The target is a YCII-related domain-containing protein from Actinomycetes.

Target sequence: MFVVLLHYTAPESEIDMRLVDHYEWISRHYDAGDFIAAGQQHPREGAVIIARAMPRLRLDAILATDPFVLHRLARYEVIEFRALRTIPELAKYADPLTVPS

Starting nanobody, numbered sequentially along the chain: EVQLVESGGGVVQPGGSLRLSCAASGFASRDYMSYWYRQAAGIERELIASIMPDGRTSYVDSVKGRFTISRDNSENTMYLQMNSLRAEDTGLYYCAAFLLLRNGGLKRYWGQGTLVTVSS

Backbone model:
Amino acid sequence: MFVVLLHYTAPESEIDMRLVDHYEWISRHYDAGDFIAAGQQHPREGAVIIARAMPRLRLDAILATDPFVLHRLARYEVIEFRALRTIPELAKYADPLTVPS
Amino acid sequence: EVQLVESGGGVVQPGGSLRLSCAASGFASRDYMSYWYRQAAGIERELIASIMPDGRTSYVDSVKGRFTISRDNSENTMYLQMNSLRAEDTGLYYCAAFLLLRNGGLKRYWGQGTLVTVSS
Repeated sequence: MFVVLLHYTAPESEIDMRLVDHYEWISRHYDAGDFIAAGQQHPREGAVIIARAMPRLRLDAILATDPFVLHRLARYEVIEFRALRTIPELAKYADPLTVPS
Repeated sequence: EVQLVESGGGVVQPGGSLRLSCAASGFASRDYMSYWYRQAAGIERELIASIMPDGRTSYVDSVKGRFTISRDNSENTMYLQMNSLRAEDTGLYYCAAFLLLRNGGLKRYWGQGTLVTVSS
């Protein structure tokens, strides 16, 4: 799985003017099954996206189409992790090998 | 059965003022990201102003300082106060409301538009 940190690089007013376009982009990738969760950071300095396992190059291609990135309002940072343990509702996103903790 | 109905459009001289209204029914407007768009003939619809659920407002440069977006939650109505109107402000004005759903879906509602003509 991936943790995607989206860091705002523009004023809140510019973010708000493009927020609907960003949410439409998020919604498409929820429908495609690429994204598991997304939300705003607290404090509001960016966003967080949880993405399912996929080739890193594919994730980078998806993120490059974010309207916030296209309009230079944000940059992203990607952290890949092995989902070794999950709650039952997320079990289908766990890695094939479970390590006892 | 969510509906948005714009009103307040008309003909006005350069330098004049108009106040547009966007009455909402079937939802509480305070929960929505709300926007005004305008469309001149033969041009793509452009976003001009926004108001967020928490009351934050934003404007494009071409209207900043002349236009004011506001919302009256008790009347479930959004407004666009347009001052110092110019000929280039002529166009069809639309209100829109957007709700982000918990499942990541986005609900969108559009009004039918109200015409603003700025001419001498």

Every structure here is a model, and every effect on binding comes from a calculation on the interface rather than from a measurement.

## Mutant 1: S29L, L100M, R108K

Combining S29L, L100M and R108K gives a better predicted binder than the starting nanobody. In CDR3, Leu100 rests against the target's Tyr23, while the longer, more flexible Met100 also reaches Ile26. Lys108 keeps the salt bridge that arginine makes with target Glu24, though with less packing. Position 29, in CDR1, has no stable contact in either form. The added hydrophobic contact may help, but the three effects cannot be separated. This mutant becomes the parent, the design on which further mutations are made.

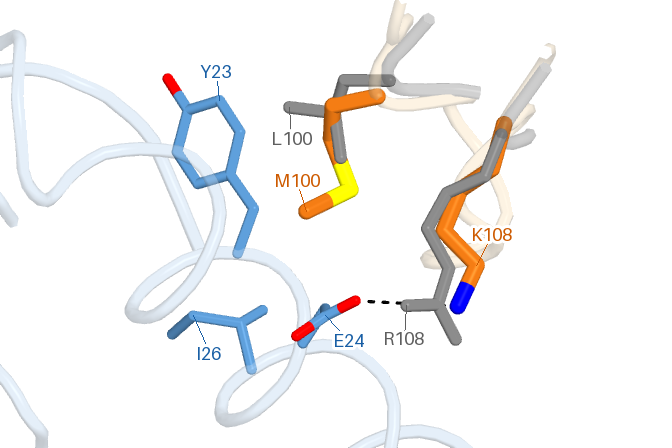
L100M and R108K beside target Tyr23, Glu24 and Ile26, with old side chains in gray, new ones in orange and target residues in blue. Only one of the repeated predictions is pictured each time, with dashes for its possible hydrogen bonds; the text follows the consensus of the predictions, so the two can differ.

## Mutant 2: R102F, G104Y

With R102F and G104Y, both in CDR3, predicted affinity falls. The parent's Gly104 makes a backbone hydrogen bond to target Ser27, whereas Tyr104 finds no lasting partner, and Met100 loses target Ile26. Phe102, replacing an arginine with no stable contact, only grazes target Tyr23 and Tyr30. Neither new ring appears to find a surface to bury itself against, and the parent is kept.

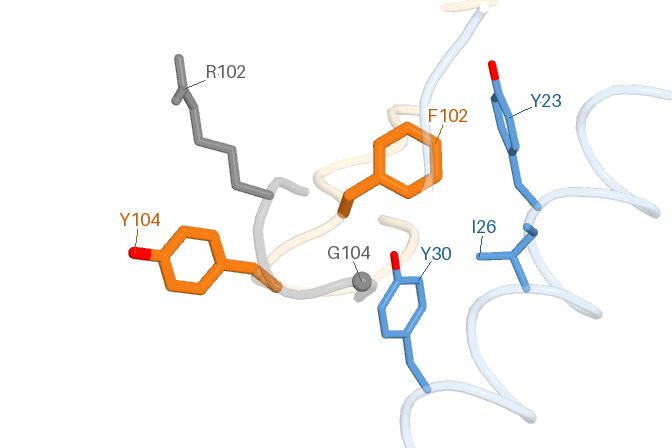
R102F and G104Y with target Tyr23, Ile26 and Tyr30.

## Mutant 3: S50F, R102I

The S50F and R102I mutant comes out far behind in the prediction and is dropped. It cannot be placed reliably on the target, so there are no new contacts to read. In the parent, the small Ser50 of CDR2 brushes target Asp16 and Met17. A phenyl ring may crowd that spot, although R102I could also contribute.

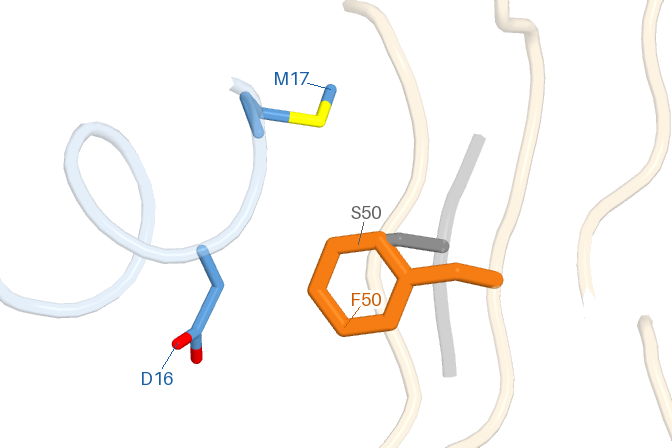
S50F with target Asp16 and Met17.

## Mutant 4: Y59V, F98P

Y59V with F98P makes the modelled interaction much weaker. The contacts hardly explain it: binder position 59 still skims target Met17, and position 98 still lies against Val20. Elsewhere, Met33 gains target Val20 while Met100 loses Ile26. Proline removes an aromatic ring and restricts the backbone, which may distort the base of CDR3. The parent stays.

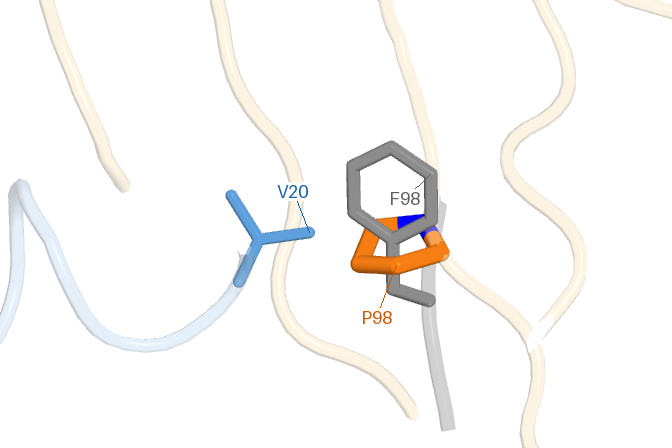
F98P with target Val20.

## Mutant 5: M33I, Y59L

Predicted affinity rises with M33I and Y59L, and both are carried forward. In CDR1, the parent's Met33 touches target Leu19 and Tyr23, and Ile33 adds Val20. A compact, branched side chain plausibly suits this hydrophobic helix face. The binder's Tyr35 also gains a hydrogen bond to the Val20 backbone and Lys108 settles against target Glu24, while Ser58 loses its bond to the target's Ser13 backbone. Position 59, in CDR2, remains at the fringe of target Met17, so M33I is the likelier cause, though it is not tested alone.

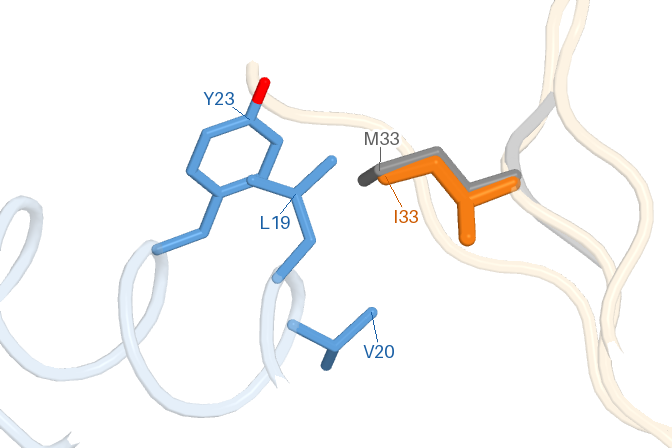
M33I with target Leu19, Val20 and Tyr23.

## Mutant 6: M52H

M52H alone yields a far poorer predicted binder. In the parent, which is retained, Met52 of CDR2 lies against target Asp16; with histidine, no dependable binding arrangement emerges. Histidine might look like a natural partner for aspartate, but the existing contact is one of packing, and a rigid polar ring probably cannot fit as methionine does.

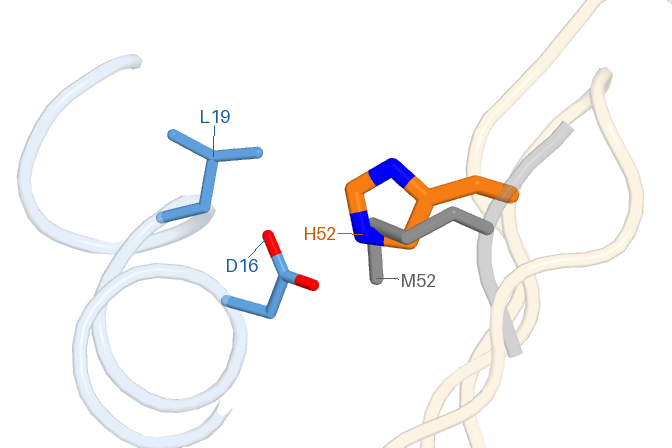
M52H with target Asp16 and Leu19.

## Mutant 7: N103S

N103S leaves predicted affinity essentially unchanged. Asn103 in CDR3 makes only glancing contact with target Tyr30, and the shorter serine has no stable contact at all. That light touch seems to be worth little, and the parent keeps its asparagine.

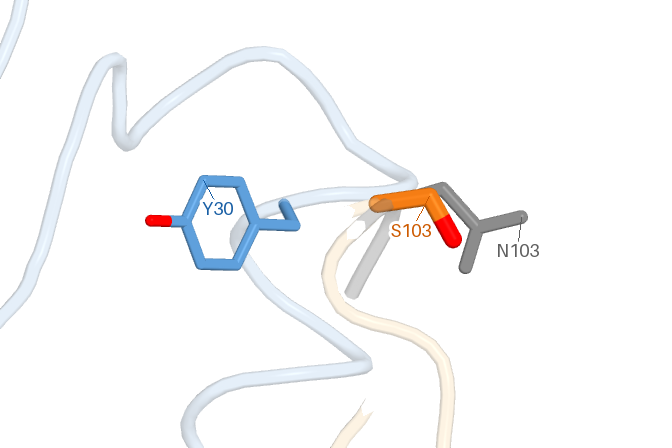
N103S with target Tyr30.

## Mutant 8: S34T, M52F, M100L

Together, S34T, M52F and M100L come out far behind in the prediction, with no trustworthy model of the complex. In the parent, Ser34 has no stable target contact, Met52 meets target Asp16, and Met100 spans Tyr23 and Ile26. After the histidine result, another ring at position 52 is a reasonable suspect, but the other mutations may share the blame. None is kept.

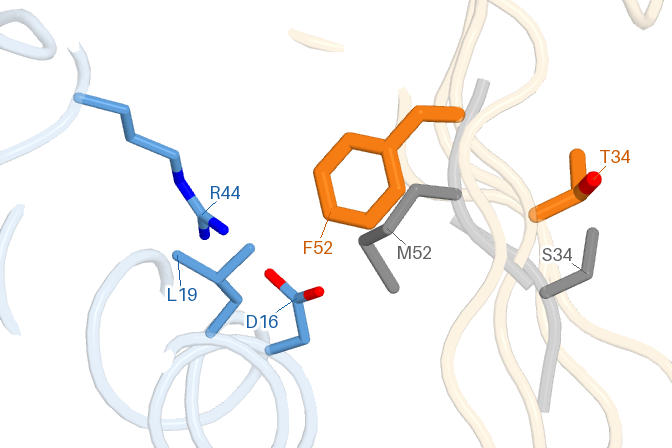
M52F and S34T with target Asp16, Leu19 and Arg44.

## Mutant 9: M52V

The modelled interaction gets weaker with M52V, so methionine stays. Val52 still meets target Asp16, but the binder's Ile33 slips off target Val20. Valine is less disruptive here than histidine, yet its short, branched shape may shift how the neighbouring CDR1 sits on the helix.

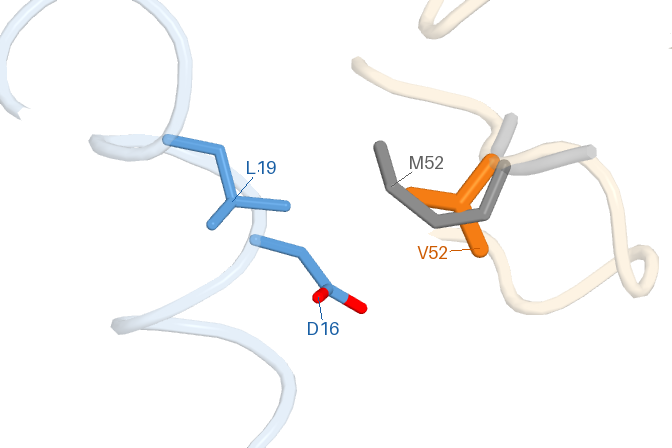
M52V with target Asp16 and Leu19.

## Mutant 10: A28I, I33M, M100L

When A28I is joined by the reversions I33M and M100L, predicted affinity falls steeply. Binder position 28 makes no lasting contact either way. Met33 gives up target Val20, Leu100 gives up Ile26, and the binder's Tyr35 loses its hydrogen bond to the Val20 backbone. The loss fits a looser hold on the helix, and the parent is unchanged.

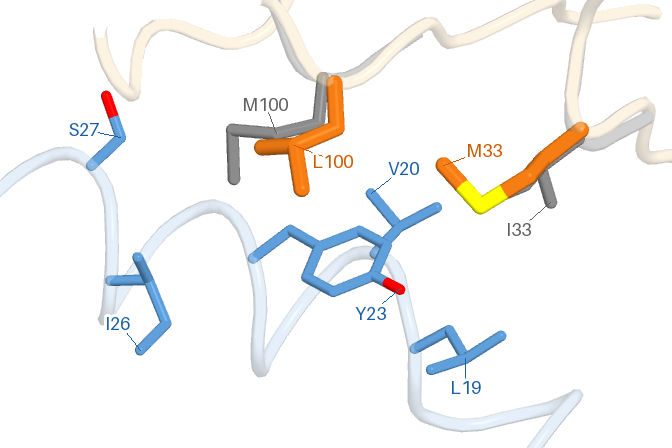
I33M and M100L with target Leu19, Val20, Tyr23, Ile26 and Ser27.

## Mutant 11: G104E

G104E comes out ahead in the prediction and becomes the new parent. The contacts do not explain why. Glycine's backbone hydrogen bond to target Ser27 disappears, Glu104 has no steady partner, and Met100 no longer reaches target Ile26. A change in the preferred shape of CDR3 is one untested possibility. Mutant 2 loses the same contacts, so their loss alone is unlikely to account for its decline.

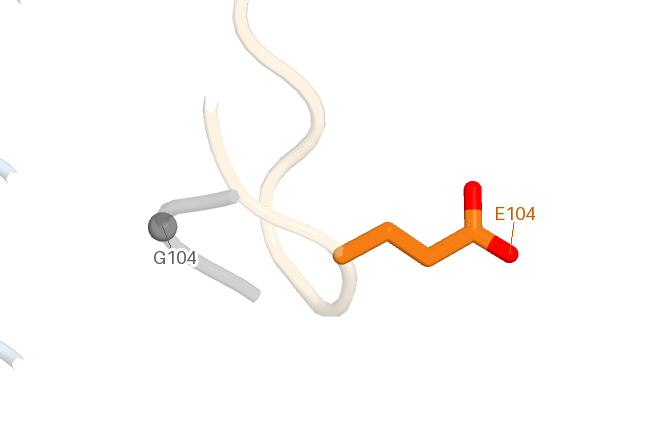
G104E, with the old binder laid onto the new pose and no target residue near enough to draw.

## Mutant 12: M52V, L106S

Pairing M52V with L106S produces a much poorer predicted binder, which has no reliable placement and is discarded. The parent's Met52 sits on target Asp16, and its Leu106, in CDR3, covers Tyr23 and Glu24. Since M52V alone does less harm in the previous parent, trading leucine's nonpolar bulk for a small polar serine probably adds to the damage.

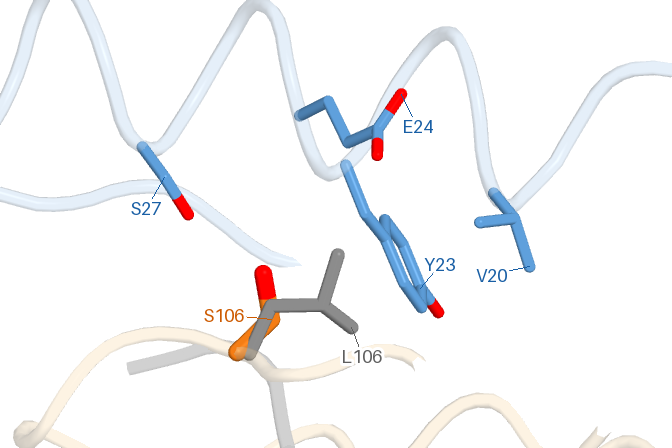
L106S, with the mutant laid onto the parent's pose, beside target Val20, Tyr23, Glu24 and Ser27.

## Mutant 13: S50I

With S50I, the modelled interaction becomes far weaker. Isoleucine presses against target Met17, which serine only brushes, and the binder's Phe98 picks up target Tyr23. However, Tyr35 loses its hydrogen bond to the target's Asp16 backbone, and Leu106 leaves Tyr23. Extra bulk at position 50 seems to displace useful contacts even as it creates new ones, so serine stays.

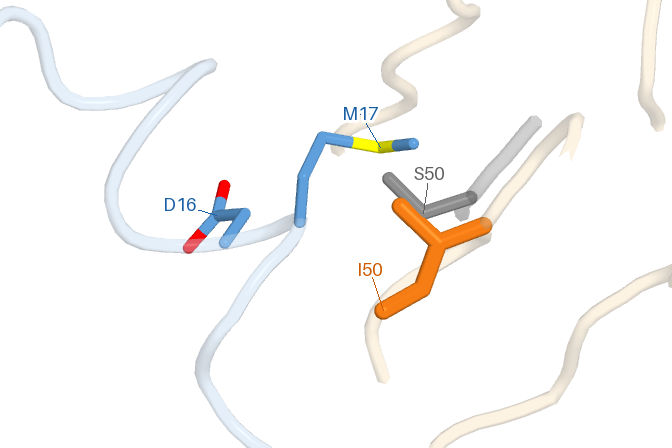
S50I with target Asp16 and Met17.

## Mutant 14: Y35I, M100E, L106H

Predicted affinity falls sharply with Y35I, M100E and L106H. Ile35 still touches target Val20 but, lacking a hydroxyl, loses the backbone hydrogen bonds to Asp16 and Val20. Glu100 puts a charge against target Tyr23, and His106 retains only Glu24. The binder's Ile33 also loses Leu19 and Tyr23, and Lys108 packs less on Glu24. New contacts from Phe98 to target Tyr23 and Glu24 evidently do not compensate. No single mutation can be blamed, and all are dropped.

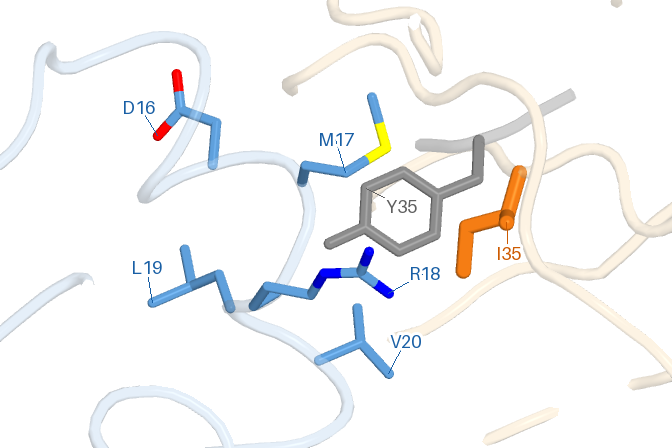
Y35I with the target stretch from Asp16 to Val20.

## Mutant 15: D31S, I33M, M100L

The mutant carrying D31S, I33M and M100L lands far behind the parent in the prediction and is set aside. Binder position 31 has no stable contact before or after, and positions 33 and 100 keep their partners. Only the hydrogen bond from Tyr35 to the target's Val20 backbone disappears, so the contacts give at best a partial explanation.

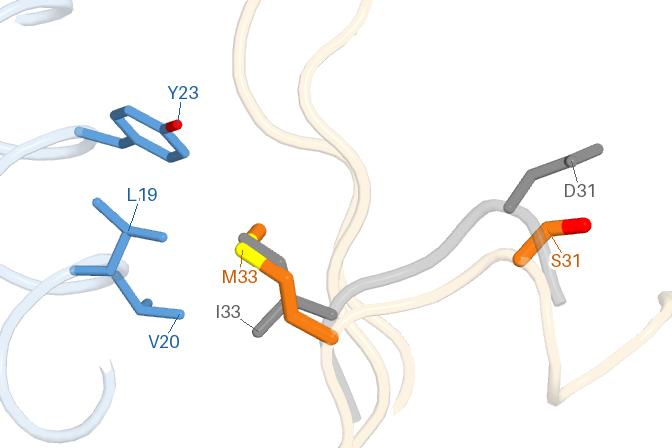
I33M and D31S with target Leu19, Val20 and Tyr23.

## Mutant 16: I33L, M100L

I33L plus M100L is a far poorer predicted binder. Leu100 still meets target Tyr23, but Leu33 misses Val20. Tyr35 again loses its bond to that residue's backbone, and Lys108 loses its packing against target Glu24. Leucine and isoleucine are the same size, so the position of the branch may matter, although M100L prevents a clean comparison. The parent stands.

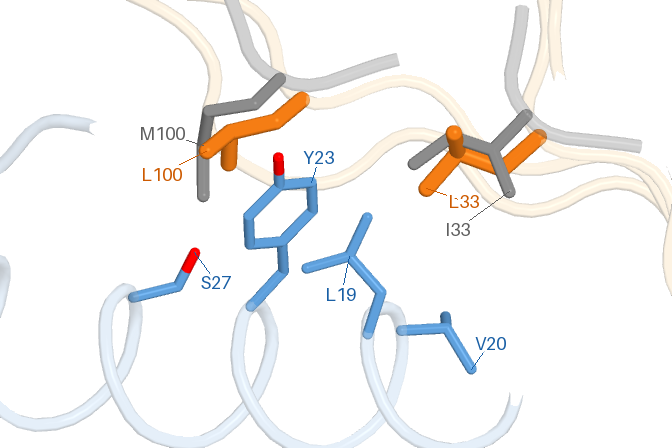
I33L and M100L with target Leu19, Val20, Tyr23 and Ser27.

## Mutant 17: N103S

Made this time next to Glu104, N103S comes out about level in the prediction and is not adopted. Neither asparagine nor serine holds on to the target, which fits a loop position with little part in the interface.

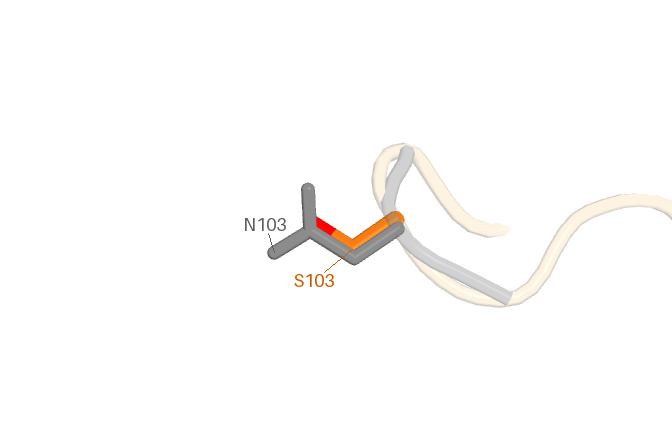
N103S, with no target residue close enough to draw.

## Mutant 18: F98L, K108Y

F98L and K108Y greatly weaken the modelled interaction, leaving no credible docked structure. In the parent, Phe98 rests on target Val20 and Lys108 pairs with Glu24. Leucine offers less surface than phenylalanine, and tyrosine lacks the charge for a salt bridge. Either change could be responsible, and neither is kept.

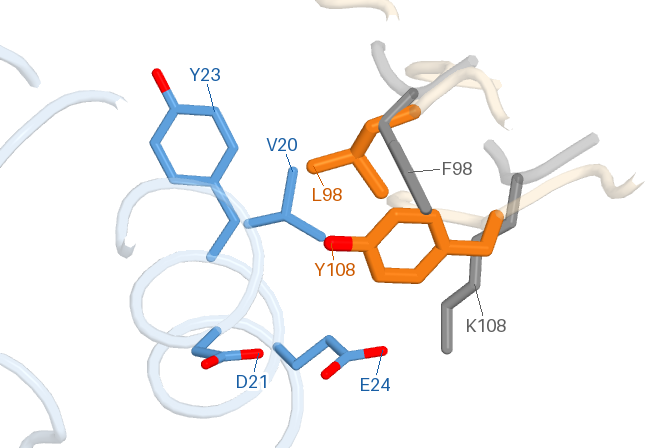
K108Y and F98L, with the mutant laid onto the parent's pose, beside target Val20, Asp21, Tyr23 and Glu24.

## Mutant 19: M100H

M100H causes a large fall in predicted affinity, so the parent remains. Histidine lies against target Tyr23 just as methionine does, so the contacts alone do not account for the drop. A flexible, nonpolar chain may simply fit that aromatic surface better than a polar ring, which is costly to remove from water.

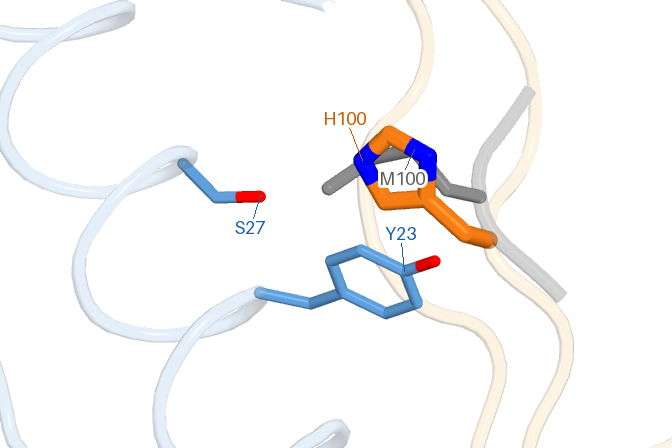
M100H with target Tyr23 and Ser27.

## The resulting design

The best design overall is mutant 11, which carries S29L, M33I, Y59L, L100M, G104E and R108K. It is a far better predicted binder than the starting nanobody, and its interface is modelled with moderate confidence.

Final sequence: EVQLVESGGGVVQPGGSLRLSCAASGFALRDYISYWYRQAAGIERELIASIMPDGRTSLVDSVKGRFTISRDNSENTMYLQMNSLRAEDTGLYYCAAFLMLRNEGLKKYWGQGTLVTVSS

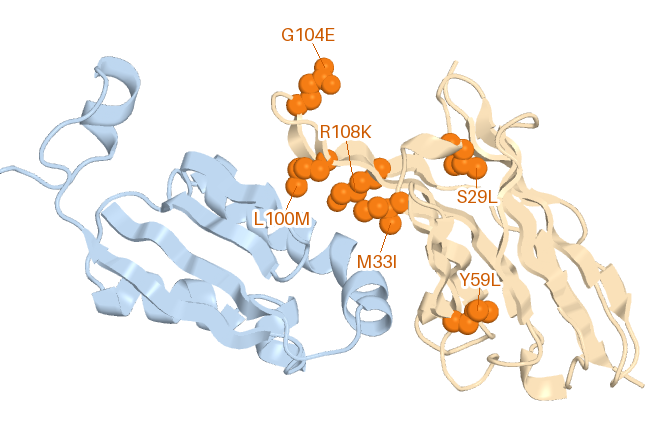
The whole final complex, with the target in pale blue, the binder in pale orange and side chains that differ from the start as orange spheres.

The predictions favor a binder that covers the target's helical Leu19, Val20 and Tyr23 with nonpolar side chains: a branched isoleucine at position 33, phenylalanine at 98, a flexible methionine at 100 and leucine at 106. Beside them, Tyr35 supplies both packing and hydrogen bonds to the target backbone at Asp16 and Val20. Apart from methionine over histidine at 100, these preferences rest on combined mutations.

Around that core, the favored design keeps a flexible Met52 against target Asp16 and a small serine at 50. The binder's Leu47 and Ser58 rest on target Met17, with Ser58 also touching Ser13. Positive charges meet the acidic edges, Arg56 pairing with target Glu12 and Asp16 despite the target's nearby Arg44, and Lys108 with Glu24. Binder positions 47, 56 and 58 are untested. Glutamate is preferred to glycine at 104 for no visible reason, while 103 accepts asparagine or serine.

The predictions argue against bulk at position 50, rings or valine at 52, and polar replacements at 100 or 106. They also disfavor mutants that replace Phe98 or disturb the hydrogen bonds of Tyr35, even when new contacts appear in exchange.